The binder covers the N-terminal strand of YjaB, a putative N-acetyltransferase from Alphaproteobacteria, along with the face of a neighboring helix. All structures and binding effects here are computed, with none measured at the bench.

Target: MTSKIRIVRAEPGHLREIVAIINVGATSVRQGREFAEWQDYQPAFEALVTAPEADIYVALNDADEVVGTYQIHFLKGIAFKGRPRATIESVHVRPDQRGNGIGRQMMDHAEILARSANACMLQLTSNKEREGSHHFYLRLGYDQSHFGYKKMLV

Starting 64-residue minibinder: MRLPDGAFVFVEPDPDDPGERRVYAYFWRDGEFSAYSGRLRVADPLRESARAFVARARALDEER

Modelled complex:
């Protein structure tokens, strides 16, 4: 059986679905507030899609529904003769679509983008308590070579 | 970012089923990336079954 998705740069019409996927587990009460709150993400979305060093992508099924999303940033630096470092963020697959290879396809798309931009590496962080995600990235050739530290400022 | 036009095909073992392989065909052009995926049985001839999948994926992609 042949399955198909398209991965495209996110457009304003995708934002509501992107927010829904990122906010997995929203309750009925939260769902009503989410409709009011998804528009609150419009300034951040516009800033992201207009930034020359960043993009947000969506994976679409044949019904043009958003089944996945991820963000990519290209960080400038001196190391590696100034080649950018591609950082992948907010990788999400719609829960009912997990296990169908969509995450793999988005990560492959990100690698193709990073190579086309002459990046020296792809990097990301993943929740250390989710072994499935850990094995997923190892199979894709990522090394768990560094510790990640977060200090919440909110 | 805009990708130049291209195509890529690969096969990998299924991490959950040693009797199957996963096959992928990616096509990108005009700013659009299409990803086709399927499964091949390890018991089937790899080269022939992979070629059949790629032919189906290419035909589907060209209908767009």
């Amino acid at each position: 059986m042949t399955s198909k998705i398209r991965i495209v740069r996110a457009e304003p019409g995708h934002l509501r679905e992107i927010v829904a996927i990122i906010n997995v587990g929203a309750t009925s009460v939260r769902q009503g507030r989410e409709f009011a709150e998804w528009q609150d993400y419009q300034p951040a979305f516009e800033a992201l899609v207009t930034a020359p060093e960043a993009d947000i992508y969506v994976a679409l099924n044949d019904a043009d529904e958003v089944v996945g999303t991820y963000q990519i940033h290209f960080l400038k630096g001196i190391a590696f003769k100034g080649r950018p470092r591609a950082t992948i963020e907010s990788v999400h697959v719609r829960p009912d679509q997990r296990g169908n290879g969509i995450g793999r396809q988005m990560m492959d798309h990100a690698e193709i983008l990073a190579r086309s931009a002459n990046a020296c590496m792809l990097q990301l962080t993943s929740n250390k308590e989710r072994e499935g995600s850990h094995h997923f990235y190892l199979r894709l050739g990522y090394d768990q070579s560094h510790f990640g530290y977060k200090k919440m400022l909110v | 970012m805009r990708l130049p036009d291209g195509a890529f095909v690969f096969v990998e073992p299924d991490p959950d089923d040693p009797g199957e392989r996963r096959v992928y065909a990616y096509f990108w052009r005009d700013g659009e990336f299409s990803a086709y995926s399927g499964r091949l049985r390890v018991a089937d001839p790899l080269r022939e079954s992979a070629r059949a999948f790629v032919a189906r994926a290419r035909a589907l992609d060209e209908e767009r």

At the start, the binder's fourth strand pairs with the target's first: binder Phe33, Ala35 and Ser37 make backbone hydrogen bonds to target Ile7, Ile5 and Ser3. Binder Tyr24 and Tyr26 lie against the helix around target Arg104, Gln105 and Asp108. Each mutant is built on, and compared with, the best design so far, the incumbent.

## Mutant 1

With F33Y, Y36E, F53N and L60Y, the binder is predicted to associate far less readily than the incumbent. No reliable pose emerges. Binder Phe33 normally nestles against target Ile7, His109 and Ile112, a mostly greasy spot where a tyrosine hydroxyl may be unwelcome. But the mutant also removes the aromatic rings at binder 36 and 53, near target Thr2, so the blame can't be assigned.

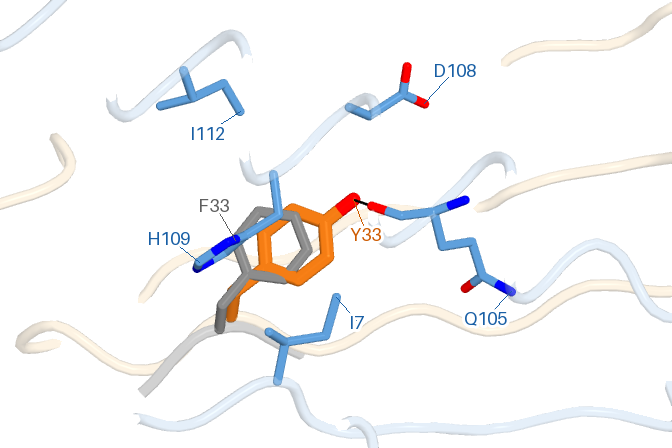
F33Y beside target Ile7, His109 and Ile112, with the old side chain gray, the new one orange and target residues blue. Only one of the repeated predictions is pictured each time, with dashes for its possible hydrogen bonds; the discussion ignores those that don't recur across predictions.

## Mutant 2

Basically, A35F with R64V pushes predicted binding far downward. The model finds no convincing complex. Binder Ala35 sits in the paired strand with its methyl against target Ile5 and Gln105, and a phenyl ring there could pry the strands apart. That is an inference, since binder Arg64 also gives up its place beside target Lys4.

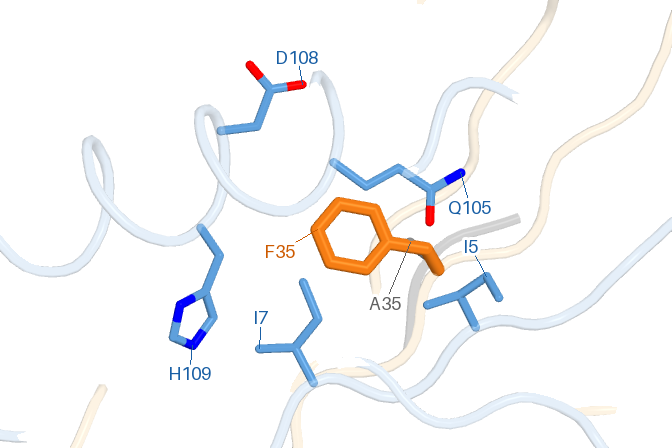
A35F among target Ile5, Ile7, Gln105 and His109.

## Mutant 3

Versus the incumbent, the combination of F10V, E20F, S34I and D61E is predicted to bind better. Binder Ile34 rests on target Lys4 and Arg6, which serine only grazed, and the longer Glu61 reaches Lys4 for a salt bridge. Binder Val10 has less contact with target Arg104 than phenylalanine did, and position 20 stays off the interface. No single edit can claim the gain, and all four carry forward.

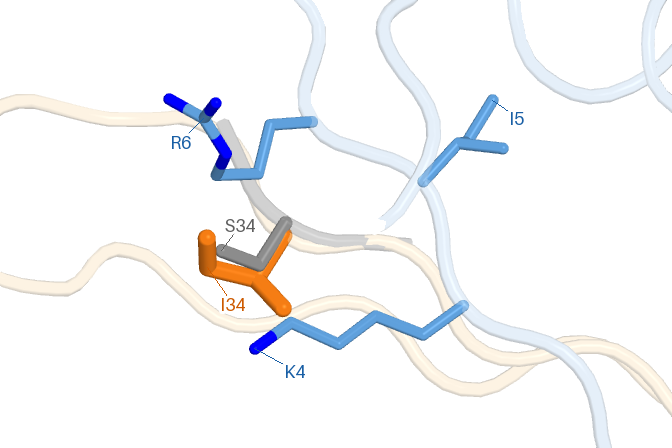
S34I next to target Lys4, Ile5 and Arg6.

## Mutant 4

Bottom line on R22S, A43S, E61D and E62D: predicted binding is essentially unaffected. Binder Ser22 loses arginine's hydrogen bond to the target Gly99 backbone, and the shorter Asp61 no longer reaches target Lys4. Positions 43 and 62 have no lasting target contact. Both lost links look dispensable, although binder Leu3 and Trp28 settle onto target Ile112 and may compensate. The incumbent stays.

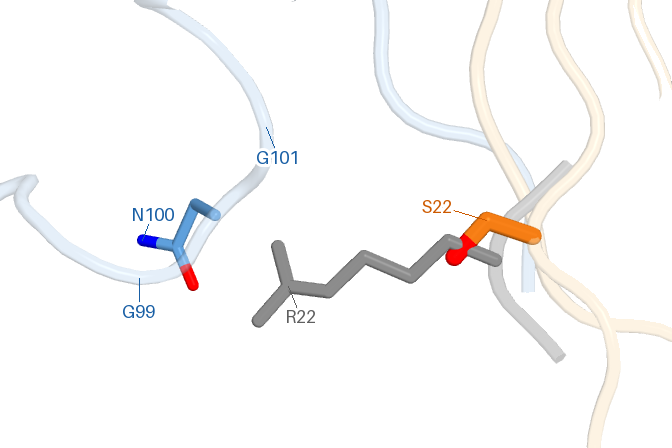
R22S by the target loop of Gly99, Asn100 and Gly101.

## Mutant 5

The variant carrying E12R and R39V is expected to associate less readily than the incumbent. Binder Glu12 forms a salt bridge with target Arg104, and arginine turns that attraction into a meeting of two positive charges. This is the likelier culprit, as binder Arg39 only brushes target Met1, but the edits aren't tested separately. Neither is kept.

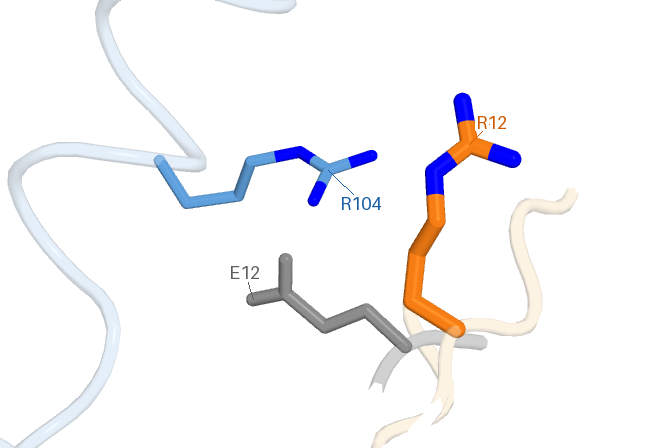
E12R alongside target Arg104.

## Mutant 6

F33N plus S37T sends modelled binding sharply downward. There is no dependable pose to inspect. Asparagine replaces the binder's ring against target Ile7, His109 and Ile112 with a small polar amide, plausibly leaving that patch poorly covered. Threonine adds a branch where the binder pairs with target Ser3, so both ends of the pairing change together.

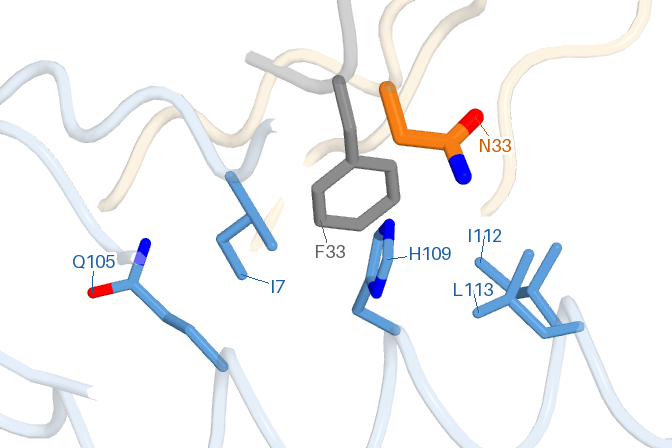
F33N facing target Ile7, His109 and Ile112.

## Mutant 7

R47E is predicted to bind about as well as the incumbent. Position 47 is in the binder's helix and makes no steady contact with the target as either residue, which fits a charge reversal passing unnoticed. The edit isn't adopted here.

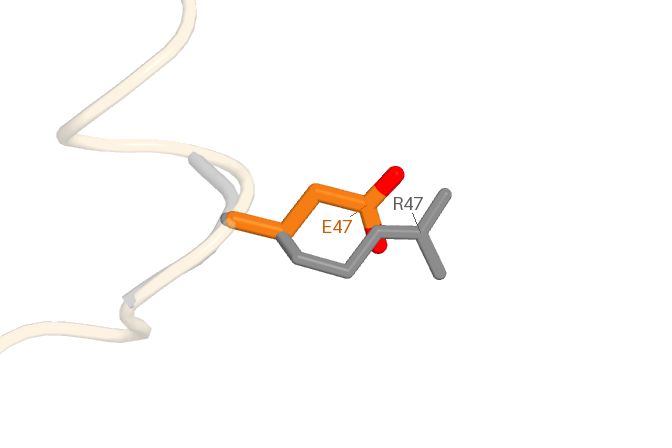
R47E, with no target residue near enough to draw.

## Mutant 8

The verdict on E32L and R64Y: poorer predicted binding. Binder Leu32 still leans on target Arg6 but cannot make glutamate's salt bridge. Tyr64 removes a positive charge near target Lys4, yet finds no contact of its own, and the binder's Glu61 bridge to Lys4 goes too. Lost charge pairing is a reasonable explanation, and the incumbent stands.

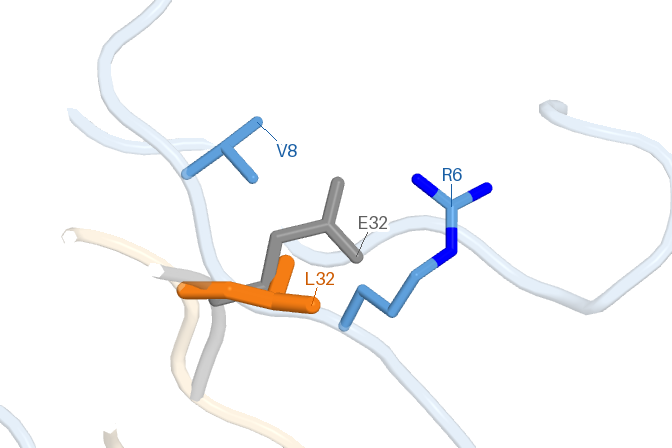
E32L near target Arg6 and Val8.

## Mutant 9

With E12K, Y26Q, F33L and S37V, predicted association is far weaker than the incumbent's. The model can't place the binder with confidence. The edits take away the acid facing target Arg104, the tyrosine that hydrogen-bonds to target Asp108, the ring against target Ile7 and the hydroxyl at target Ser3. With so much changed, this can't tell us whether leucine alone would do at binder position 33.

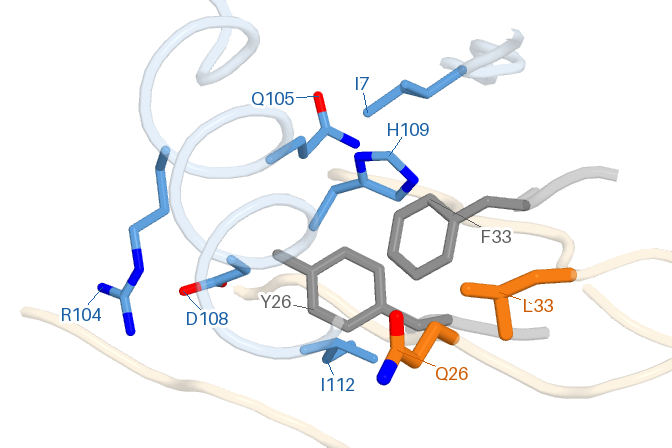
F33L and Y26Q, laid onto the earlier design's pose, with target Ile7, Gln105, Asp108, His109 and Ile112.

## Mutant 10

Together, V10F, R22T, E32S and A35S push computed binding downward. Binder Phe10 regains contact with target Arg104, and Ser35 keeps its strand pairing while hydrogen-bonding to target Gln105. Against that, binder Thr22 lets go of target Gly99, and Ser32 has no salt bridge to target Arg6. Losing that bridge is shared with mutant 8, which makes it a suspect. The set is dropped.

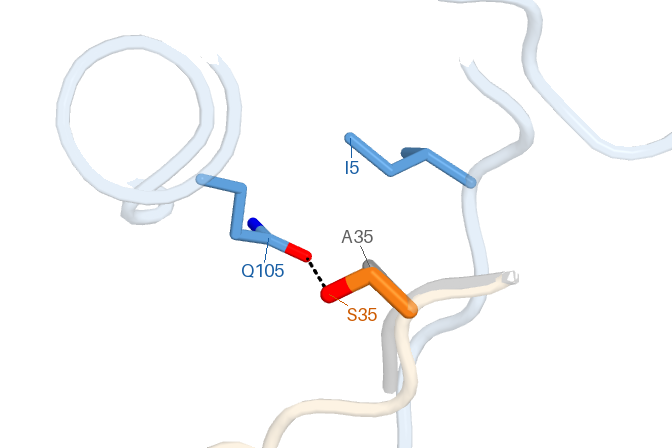
A35S with target Ile5 and Gln105.

## Mutant 11

Compared with the incumbent, I34S should bind about equally well, according to the model. This reversion gives up the binder's packing on target Lys4 and Arg6, while its Met1 and Leu3 pick up contacts elsewhere. So isoleucine, snug as it looks, is apparently not required for mutant 3's gain. Ile34 stays by default.

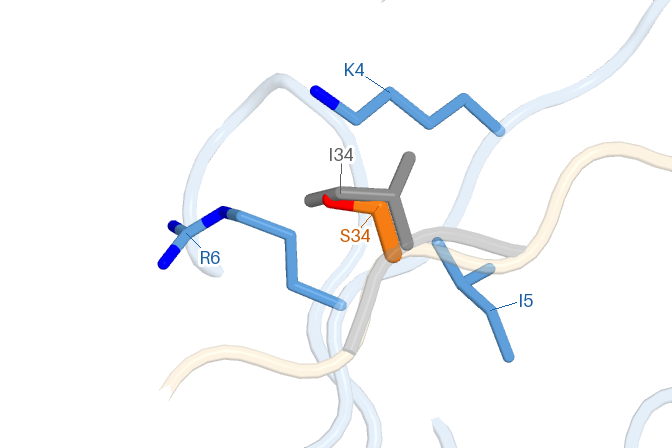
I34S beside target Lys4, Ile5 and Arg6.

## Mutant 12

Bottom line on R22K: no real change in predicted binding. Lysine keeps the binder's positive charge but only skims target Gly99, where arginine hydrogen-bonds to the backbone. As in mutant 4, that bond seems to contribute little. Arg22 remains.

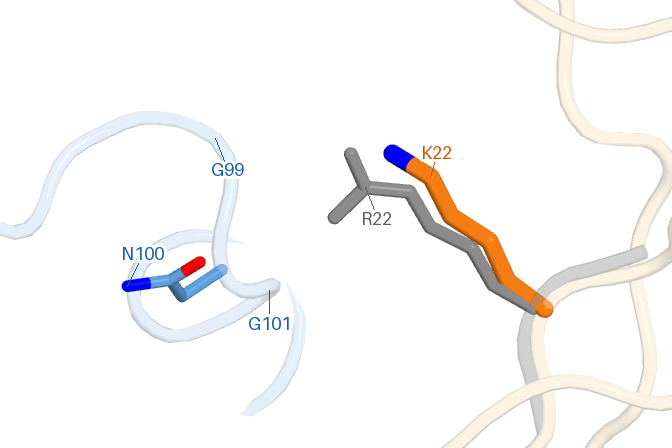
R22K near target Gly99, Asn100 and Gly101.

## Mutant 13

The variant with F8Q and R47E is predicted to associate more readily than the incumbent. Neither binder position holds a target contact before or after, though binder Ala35 now packs against target Ile5. R47E alone was neutral, which points to Gln8 or the combination. The contacts don't explain the gain, since mutant 12 acquires the same Ala35 packing without benefit. Both edits carry forward.

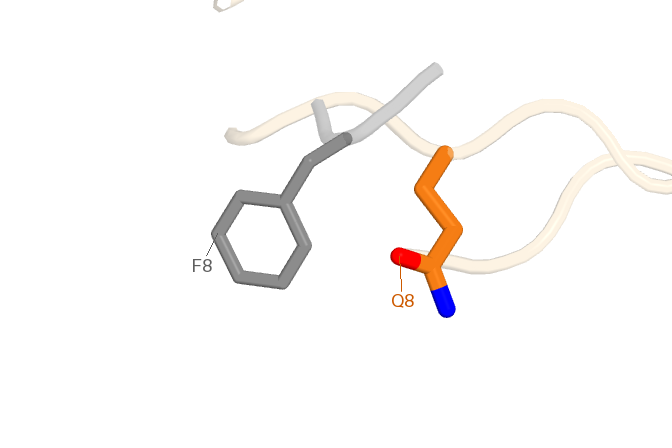
F8Q, with the old binder laid onto the new pose and no target residue close enough to draw.

## Mutant 14

Basically, A25L nudges nothing new into the interface yet moves predicted binding plainly upward. Neither side chain has a steady target contact, and binder Tyr36 even slips off target Thr2. Position 25 lies between the binder's Tyr24 and Tyr26, and strand side chains alternate, so it should face the other way. Leucine may brace the sheet from behind, but that is a guess. This is the new incumbent.

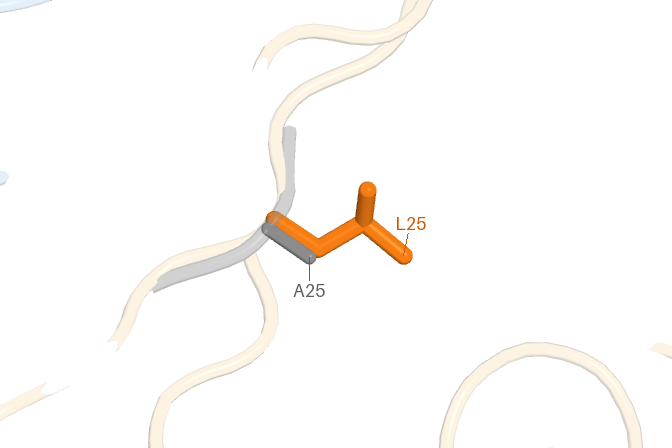
A25L, with no target residue in drawing range.

## Mutant 15

Versus the incumbent, S37T is predicted to bind worse. Binder Thr37 keeps the backbone pairing with target Ser3 but loses serine's side-chain hydrogen bond, and binder Glu12 stops packing on target Arg104. Mutant 4 sheds that hydrogen bond at no evident cost, so the added methyl may be the real trouble. This edit could also have contributed to mutant 6's result. Ser37 stays.

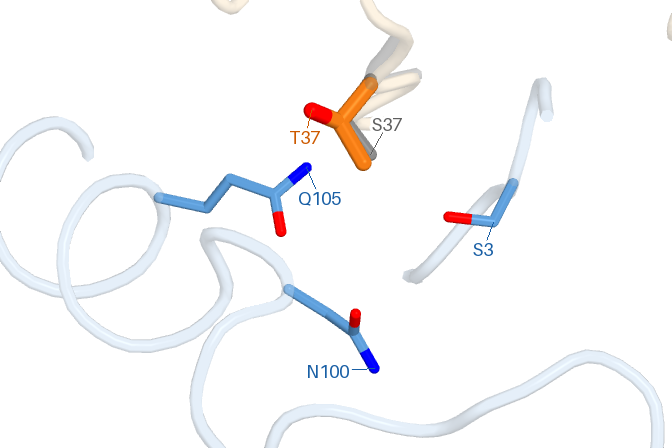
S37T with target Ser3, Asn100 and Gln105.

## Mutant 16

The upshot of E12K, Y24T, I34Q and R56K: much poorer predicted binding. Binder Lys12 puts a like charge by target Arg104. Thr24 only grazes target Gln105, whereas tyrosine spans Gly101, Arg104 and Gln105. Binder Gln34 gains a hydrogen bond to target Lys4, and position 56 remains marginal. Repulsion and lost aromatic cover around Arg104 probably dominate, and none of the edits is kept.

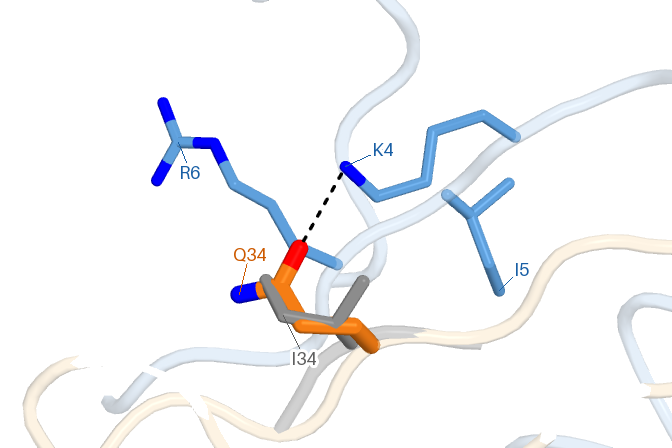
I34Q next to target Lys4, Ile5 and Arg6.

## What the target wants

The best design is mutant 14, carrying F8Q, F10V, E20F, A25L, S34I, R47E and D61E. It has a confidently modelled interface and is predicted to bind far better than the start.

Final sequence: MRLPDGAQVVVEPDPDDPGFRRVYLYFWRDGEFIAYSGRLRVADPLEESARAFVARARALEEER

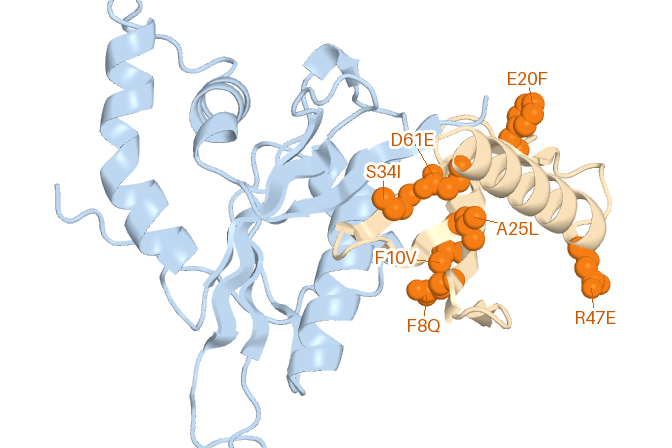
The whole final complex, target pale blue and binder pale orange, with side chains that differ from the start as orange spheres.

The predictions favor a binder strand paired with target Ser3, Ile5 and Ile7. Along it, they favor serine at binder 37, a small residue at 35, and phenylalanine at 33 against target Ile7, His109 and Ile112. Every mutant altering Phe33 loses a credible pose, though each carries other edits too.

Around that strand, the favored designs keep binder Tyr24 and Tyr26 over the target helix at Arg104, Gln105 and Asp108, with acids at binder 12 and 32 facing target Arg104 and Arg6. Binder positions 22, 34 and 61 look more forgiving. Away from the interface, Leu25 improves predicted binding, as does Gln8 together with Glu47.

The things to avoid, on these predictions, are a positive charge at binder 12, loss of the acid at 32, bulk at 35, branching at 37 and removal of the rings at 24, 26 or 33. Of those warnings, only the one at 37 rests on an edit tested alone.